The nanobody covered a patch of helix and loop on a nucleotidyltransferase domain-containing protein from an Archaeoglobi archaeon. This surface mixed exposed backbone, hydrophobic side chains and charges of both signs. All structures and binding effects here came from computer models of the interface, not from measurement.

Target sequence: MQENLSEVKKKAEVLKKELEAKGFRIASVYLYGSHARGNWLKTSDIDLIIISDDFEGLKFLRRLDVVNEIIWRKNLGNLEVLPLTASEVEKEESAVIRDAKKYWKRIL

Starting nanobody: QVQLQESGGGLVQAGGSLRLSCAASGSVPSYYSMTWYRQAPGKQREWVATMGPRGNLRYASSVEGRFTLSRDNAKNTVYLQMNSLKPEDTAVYYCNLFTADGDYWGQGTQVTVSS

Predicted structure:
């Protein structure tokens, strides 16, 4: 399967709207990983960070349950999403977050 | 353990108003979203409106400007004020409570808008 930035933005917008309908105000969405570095010809997963301060009340695994249910229900395929608060992204306490921010691209 | 009870449905003429209530009882957590859905006969369930965990409000485009959410924190109750009702609003209205620990659903309340 071949993806481009426009198709990624369309999928991200669907996910954003579904999260908003569940009460999460979405501050931003970032593309990271291999697609942010320009590797668009792979069939690999598309890596996104979704930022909402409304995740603060949820443990990370519960956030993943919510996001992955939407991905499945809306047939969004190959998205892999890190649902984080702004504070979690700013603190950079995870090596995954620090590495993602080197090349990430805001797409929403 | 949370239980939800919808109320306030009924029969009303087009152009009229109804106020739905979704009352939560049991161990209601402080962090939750409460959402109204509706389902008309022969149609898929449709999102109507949501009050998020920090009181943020969001409405489906089909109801925006006509429906208003509000909350009474002392009663753990969210209200849906439905104005300028149309026959197309006829449906069973369900409330959903999304929490850190799970989702809860009410049994629904019928709204019928006659022309």
């Amino acid at each position: 399967m071949q993806e481009n930035l426009s198709e990624v933005k369309k999928k991200a917008e669907v996910l954003k709207k579904e999260l908003e309908a569940k009460g999460f105000r979405i501050a931003s969405v970032y593309l990271y990983g291999s697609h942010a570095r320009g590797n668009w010809l792979k069939t690999s997963d598309i890596d996104l960070i979704i930022i909402s301060d409304d995740f603060e009340g949820l443990k990370f695994l519960r956030r993943l349950d919510v996001v992955n249910e939407i991905i499945w229900r809306k047939n969004l395929g190959n998205l892999e999403v890190l649902p984080l608060t702004a504070s979690e992204v700013e603190k950079e306490e995870s090596a995954v977050i620090r590495d993602a921010k080197k090349y990430w691209k805001r797409i929403l | 353990q949370v239980q939800l009870q919808e109320s306030g449905g009924g029969l009303v003429q087009a152009g009229g108003s109804l106020r739905l209530s979704c009352a939560a009882s049991g161990s209601v957590p402080s962090y939750y979203s409460m959402t109204w859905y509706r389902q008309a006969p022969g149609k898929q369930r449709e999102w109507v409106a949501t009050m998020g965990p920090r009181g943020n409000l969001r409405y489906a485009s089909s109801v925006e400007g006509r429906f208003t959410l509000s909350r009474d924190n002392a009663k753990n109750t969210v209200y849906l004020q439905m104005n300028s009702l149309k026959p197309e609003d006829t449906a069973v209205y369900y409330c959903n409570l999304f929490t850190a620990d799970g989702d809860y659903w009410g049994q629904g309340t019928q709204v019928t808008v006659s022309s």

Residues are numbered sequentially along each chain rather than by an antibody scheme. Every mutation was made in the binder, on the working design, meaning the best one up to that point.

In the Thr50Asp design, predicted recognition of the target was far poorer than in the starting nanobody. Thr50, in CDR2, had rested against target Ala21 and hydrogen-bonded to its backbone. The mutant could not be placed reliably, perhaps because a carboxylate is costly to bury and cannot donate a hydrogen bond.

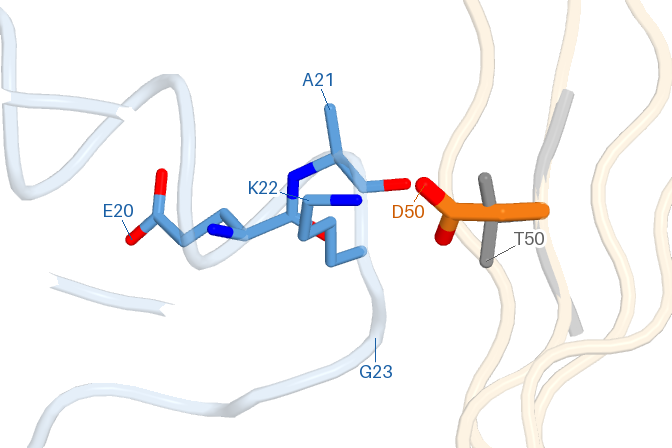
Thr50Asp laid onto the earlier pose near target Glu20, Ala21, Lys22 and Gly23, with the old side chain gray, the new one orange and target residues blue. Throughout, dashed lines are the polar contacts of just the one model drawn; the discussion ignores those that don't recur across predictions.

When Asn56Gln was introduced into CDR2, binding was predicted to weaken. Glutamine kept asparagine's hydrogen bond to the target Gly23 backbone and its packing against Arg25, and added a hydrogen bond to target Asp54. These contacts did not explain the decline.

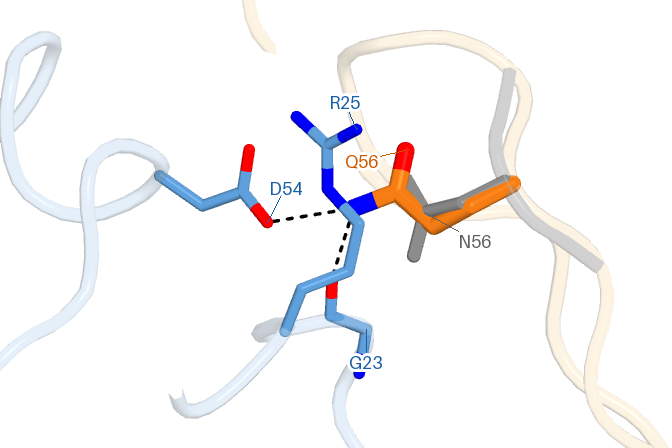
Asn56Gln with target Gly23, Arg25 and Asp54.

For Tyr31Phe in CDR1, the predicted binding outlook was negative. Tyrosine had hydrogen-bonded to the target Asp54 backbone while touching Leu58. Phenylalanine lost that bond but lay against target Phe24, Gly57 and Leu58, and binder Pro53 gained contact with target Asp54. The extra packing apparently could not replace the hydroxyl.

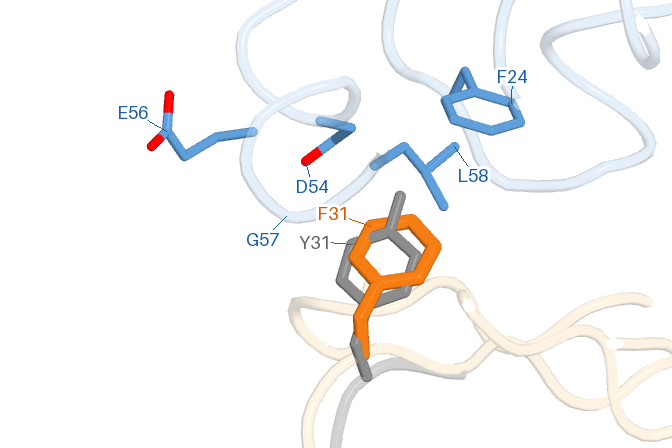
Tyr31Phe with target Phe24, Asp54, Gly57 and Leu58.

With Arg58Asn in CDR2, modelled recognition improved, and this became the working design. Arginine had packed against target Glu20 and formed a salt bridge with it, whereas asparagine hydrogen-bonded to its backbone. An exposed salt bridge competes with water, so a short side chain holding the backbone may have been the better bargain.

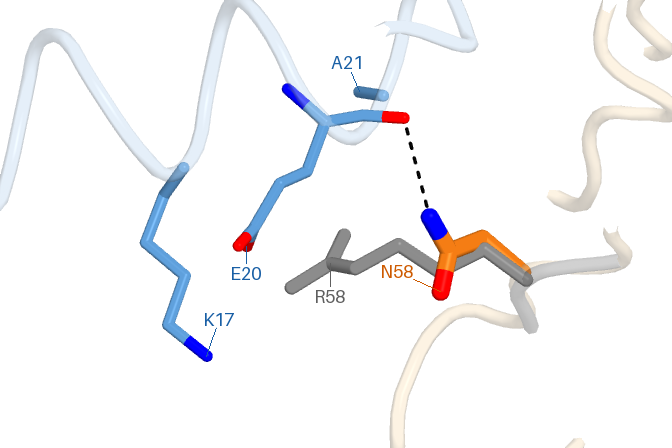
Arg58Asn with target Lys17, Glu20 and Ala21.

Introducing Ser33Thr, Phe98Asn and Asp103Ser together was predicted to weaken binding greatly. In CDR1, Ser33 had bonded to the target Lys22 backbone. In CDR3, Phe98 had sat against target Phe24, Leu58, Arg62 and Val66, and Asp103 had formed a salt bridge with Arg62. No dependable pose emerged, and the loss could not be assigned to one mutation.

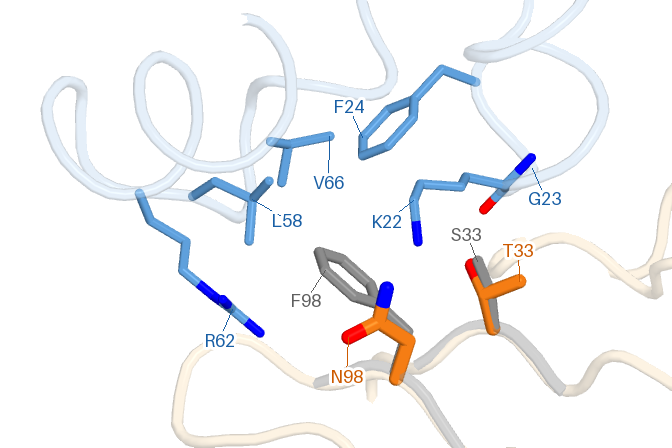
Phe98Asn and Ser33Thr laid onto the earlier pose near target Lys22, Phe24, Leu58, Arg62 and Val66.

The computed outlook for Ala100Ser in CDR3 was neutral, so it was not kept. Both residues bonded to target Arg62 through their own backbone, which probably left the added hydroxyl little to do. Binder Arg54 stopped packing against target Arg25, at no evident cost.

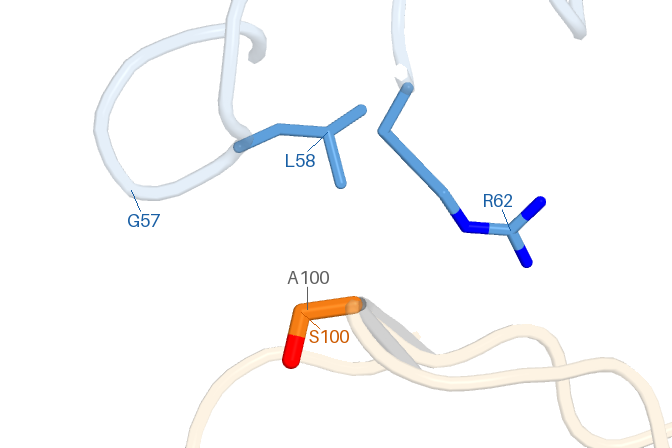
Ala100Ser with target Gly57, Leu58 and Arg62.

In the Thr99Val design, predicted recognition was far poorer than in the working design. Thr99, in CDR3, had made a backbone hydrogen bond to target Arg62, and the mutant had no trustworthy placement. Valine has much the same shape and could offer the same backbone, so the threonine hydroxyl may have helped hold the loop in shape.

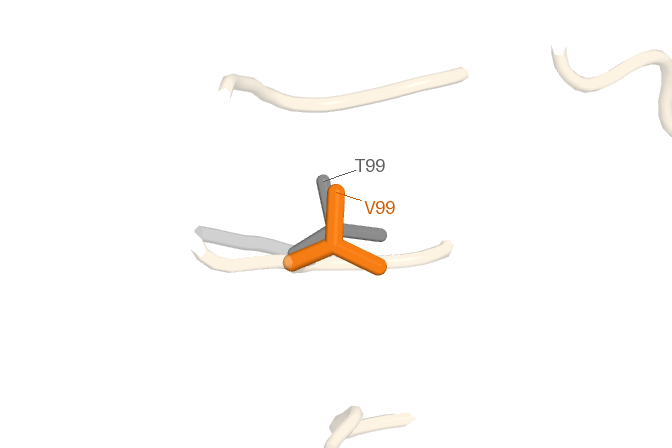
Thr99Val, with no target residue close enough to be drawn.

When Thr35Trp, Thr50Val and Asp101Trp were combined, binding was expected to fall sharply. Thr35 in CDR1 had only grazed target Ala21, as Asp101 in CDR3 had target Arg62, while Thr50 had bonded to the Ala21 backbone. The complex could not be modelled with confidence. Either the bulky tryptophans or the missing hydroxyl at position 50 could have been responsible.

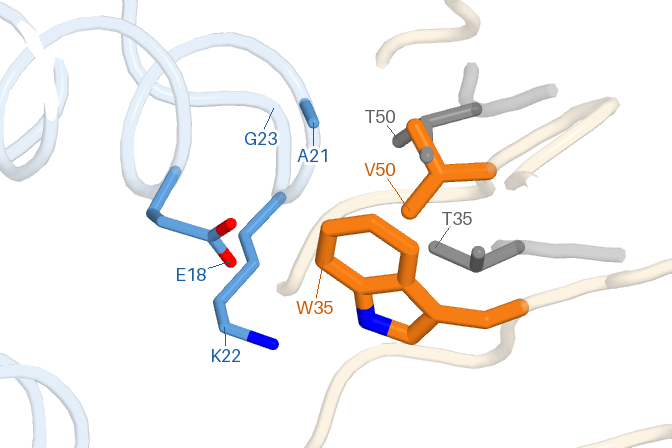
Thr50Val and Thr35Trp with target Glu18, Ala21, Lys22 and Gly23.

For Thr50Met with Phe98Leu and Thr99Trp, the predicted outlook was strongly negative. The original residues had held target Ala21, the hydrophobic patch around Phe24, and Arg62, respectively, and the mutant found no convincing pose. Both threonines had already proved sensitive on their own, so this said little about leucine.

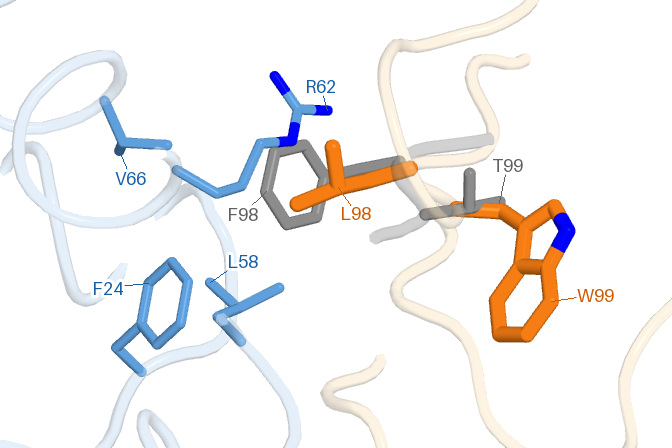
Phe98Leu and Thr99Trp laid onto the earlier pose near target Phe24, Leu58, Arg62 and Val66.

With Pro53Asp, Thr99Tyr and Gly102Pro, modelled recognition was much poorer. Pro53 in CDR2 had lain against target Gly23, Thr99 had bonded to target Arg62, and Gly102 in CDR3 had brushed that same arginine. The binding mode was left uncertain. Losing Thr99 might have sufficed, though a new acid near target Asp54 or a stiffer CDR3 could have contributed.

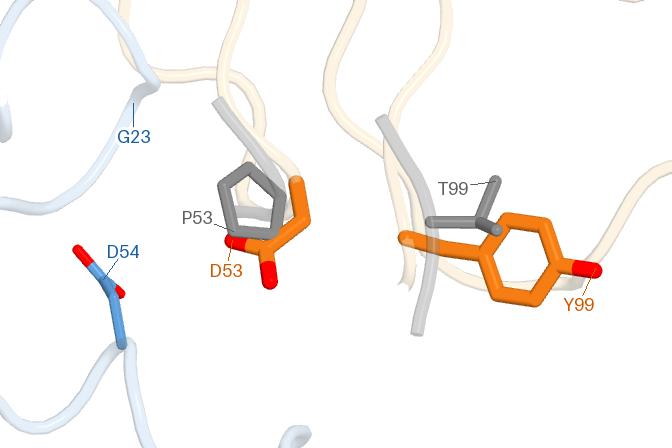
Pro53Asp and Thr99Tyr laid onto the earlier pose near target Gly23 and Asp54.

Introducing Phe98Val alone was predicted to weaken binding. Valine still reached target Phe24 but lost Leu58, Arg62 and Val66, suggesting it was too short for this patch. Elsewhere, binder Thr35 and Gly102 gained hydrogen bonds, Asn58 and Ala100 lost theirs, and Arg54 traded packing against target Arg25 for a salt bridge with target Glu56.

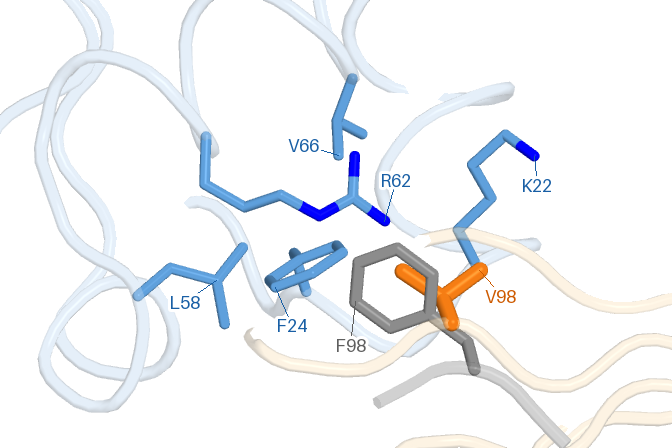
Phe98Val with target Lys22, Phe24, Leu58, Arg62 and Val66.

The computed outlook for Pro53Phe was positive, and it joined Arg58Asn in the working design. Proline had touched only target Gly23, while phenylalanine also reached target Phe24 and Asp54. Glycine leaves room for a flat ring to lie close, and the larger side chain probably filled space that proline had left empty.

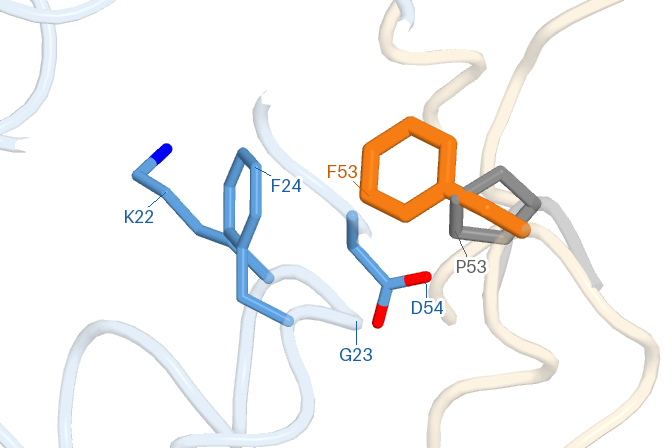
Pro53Phe with target Lys22, Gly23, Phe24 and Asp54.

In the Asn56Arg design, predicted recognition was poorer than in the working design. Arginine still packed against target Arg25, but brought a like charge next to it and lost the bond to the Gly23 backbone. Binder Thr35 replaced framework Trp47 in bonding to the target Ala21 backbone, and binder Arg54 lost contact with target Arg25. Since glutamine had also fared worse, the site seemed to suit asparagine's shorter reach, with repulsion a possible added cost here.

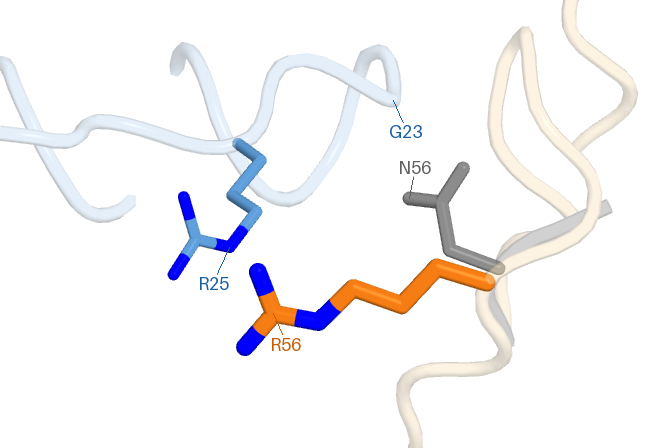
Asn56Arg with target Gly23 and Arg25.

When Ala100Met was introduced, binding was expected to weaken. The backbone bond to target Arg62 survived and no new contact appeared, leaving the cause unclear. Given that serine had been tolerated, the position may have preferred a small residue.

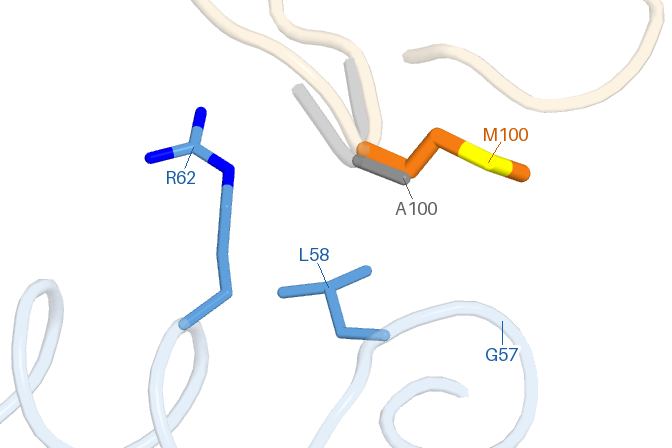
Ala100Met with target Gly57, Leu58 and Arg62.

For Asp103Leu, the predicted outlook was strongly negative. Aspartate had formed a salt bridge with target Arg62, whereas leucine made no lasting contact with the target. Unlike the dispensable pair at target Glu20, this one appeared essential, perhaps because it held the arginine where the CDR3 backbone could bond to it.

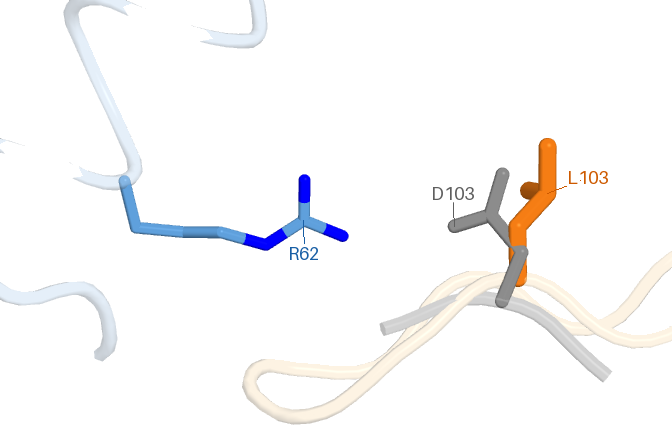
Asp103Leu with target Arg62.

With Gly102Asp, modelled recognition was about equal to that of the working design, which stayed unchanged. Where glycine had only skimmed target Arg62, aspartate bonded to it through its own backbone, without forming a salt bridge. Binder Asn58 lost its bond to target Glu20, which may have offset the gain.

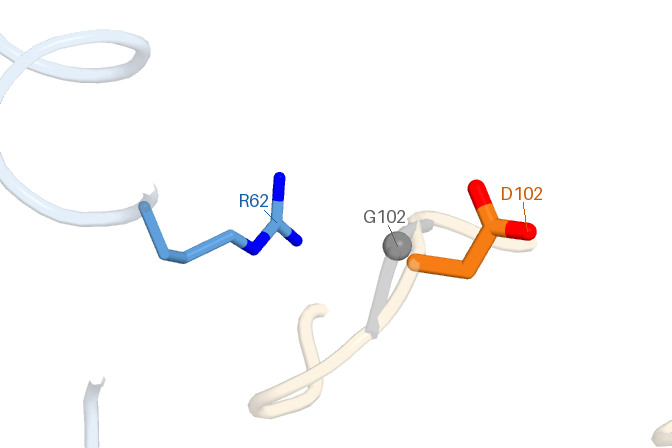
Gly102Asp with target Arg62.

Introducing Arg54Ser, Phe98Leu and Gly102Lys together was predicted to improve binding, and all three were kept. In CDR2, Arg54 had pressed its positive charge against target Arg25, whereas serine hydrogen-bonded to that residue. Leu98 kept target Phe24 and Val66, gave up Leu58 and Arg62, and gained Lys22, while binder Phe53 extended onto target Leu58. Lys102 made a backbone bond to target Arg62, and binder Ala100 lost its own. Relief of charge repulsion was a plausible reason for the gain, but no mutation was tested separately.

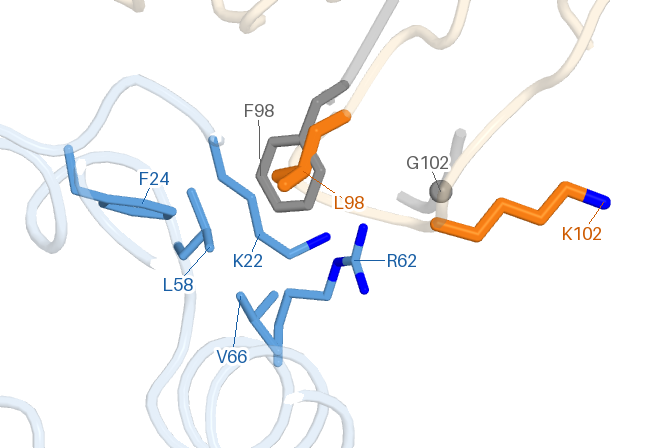
Phe98Leu and Gly102Lys with target Lys22, Phe24, Leu58, Arg62 and Val66.

That design was the best overall, carrying Pro53Phe, Arg54Ser, Arg58Asn, Phe98Leu and Gly102Lys. Its interface was modelled with confidence, and its predicted binding was far better than that of the starting nanobody.

Final nanobody: QVQLQESGGGLVQAGGSLRLSCAASGSVPSYYSMTWYRQAPGKQREWVATMGFSGNLNYASSVEGRFTLSRDNAKNTVYLQMNSLKPEDTAVYYCNLLTADKDYWGQGTQVTVSS

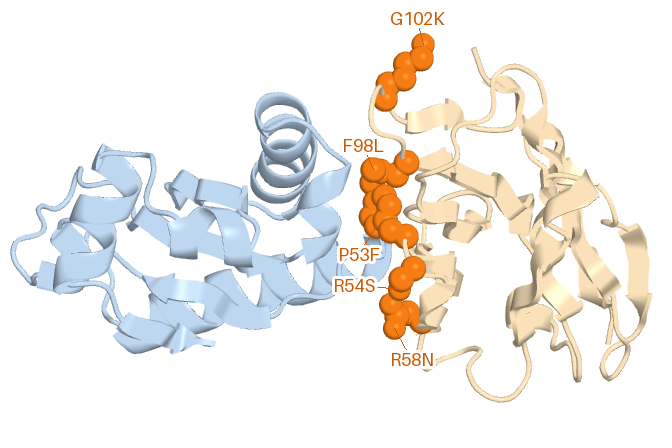
The whole final complex, with the target pale blue, the binder pale orange and the side chains that differ from the start as orange spheres.

The predictions favored a binder that met the exposed backbone of target Glu20 to Gly23 with short polar side chains, namely Asn58, Thr50, Ser33 and Asn56, with Trp47 alongside. Binder Tyr31 did better with its hydroxyl, which bonded to the target Asp54 backbone. The patch around target Phe24 favored an aromatic ring at binder position 53 and a hydrophobic residue larger than valine at 98. Target Arg62 called for binder Asp103 and a CDR3 backbone able to bond to it, with threonine kept at 99 and a small residue at 100. Next to target Arg25, the best design placed a neutral serine at binder position 54.

The predictions argued against an acid at binder position 50, a longer or positive side chain at 56, methionine at 100, replacing Thr99, and removing the negative charge at 103.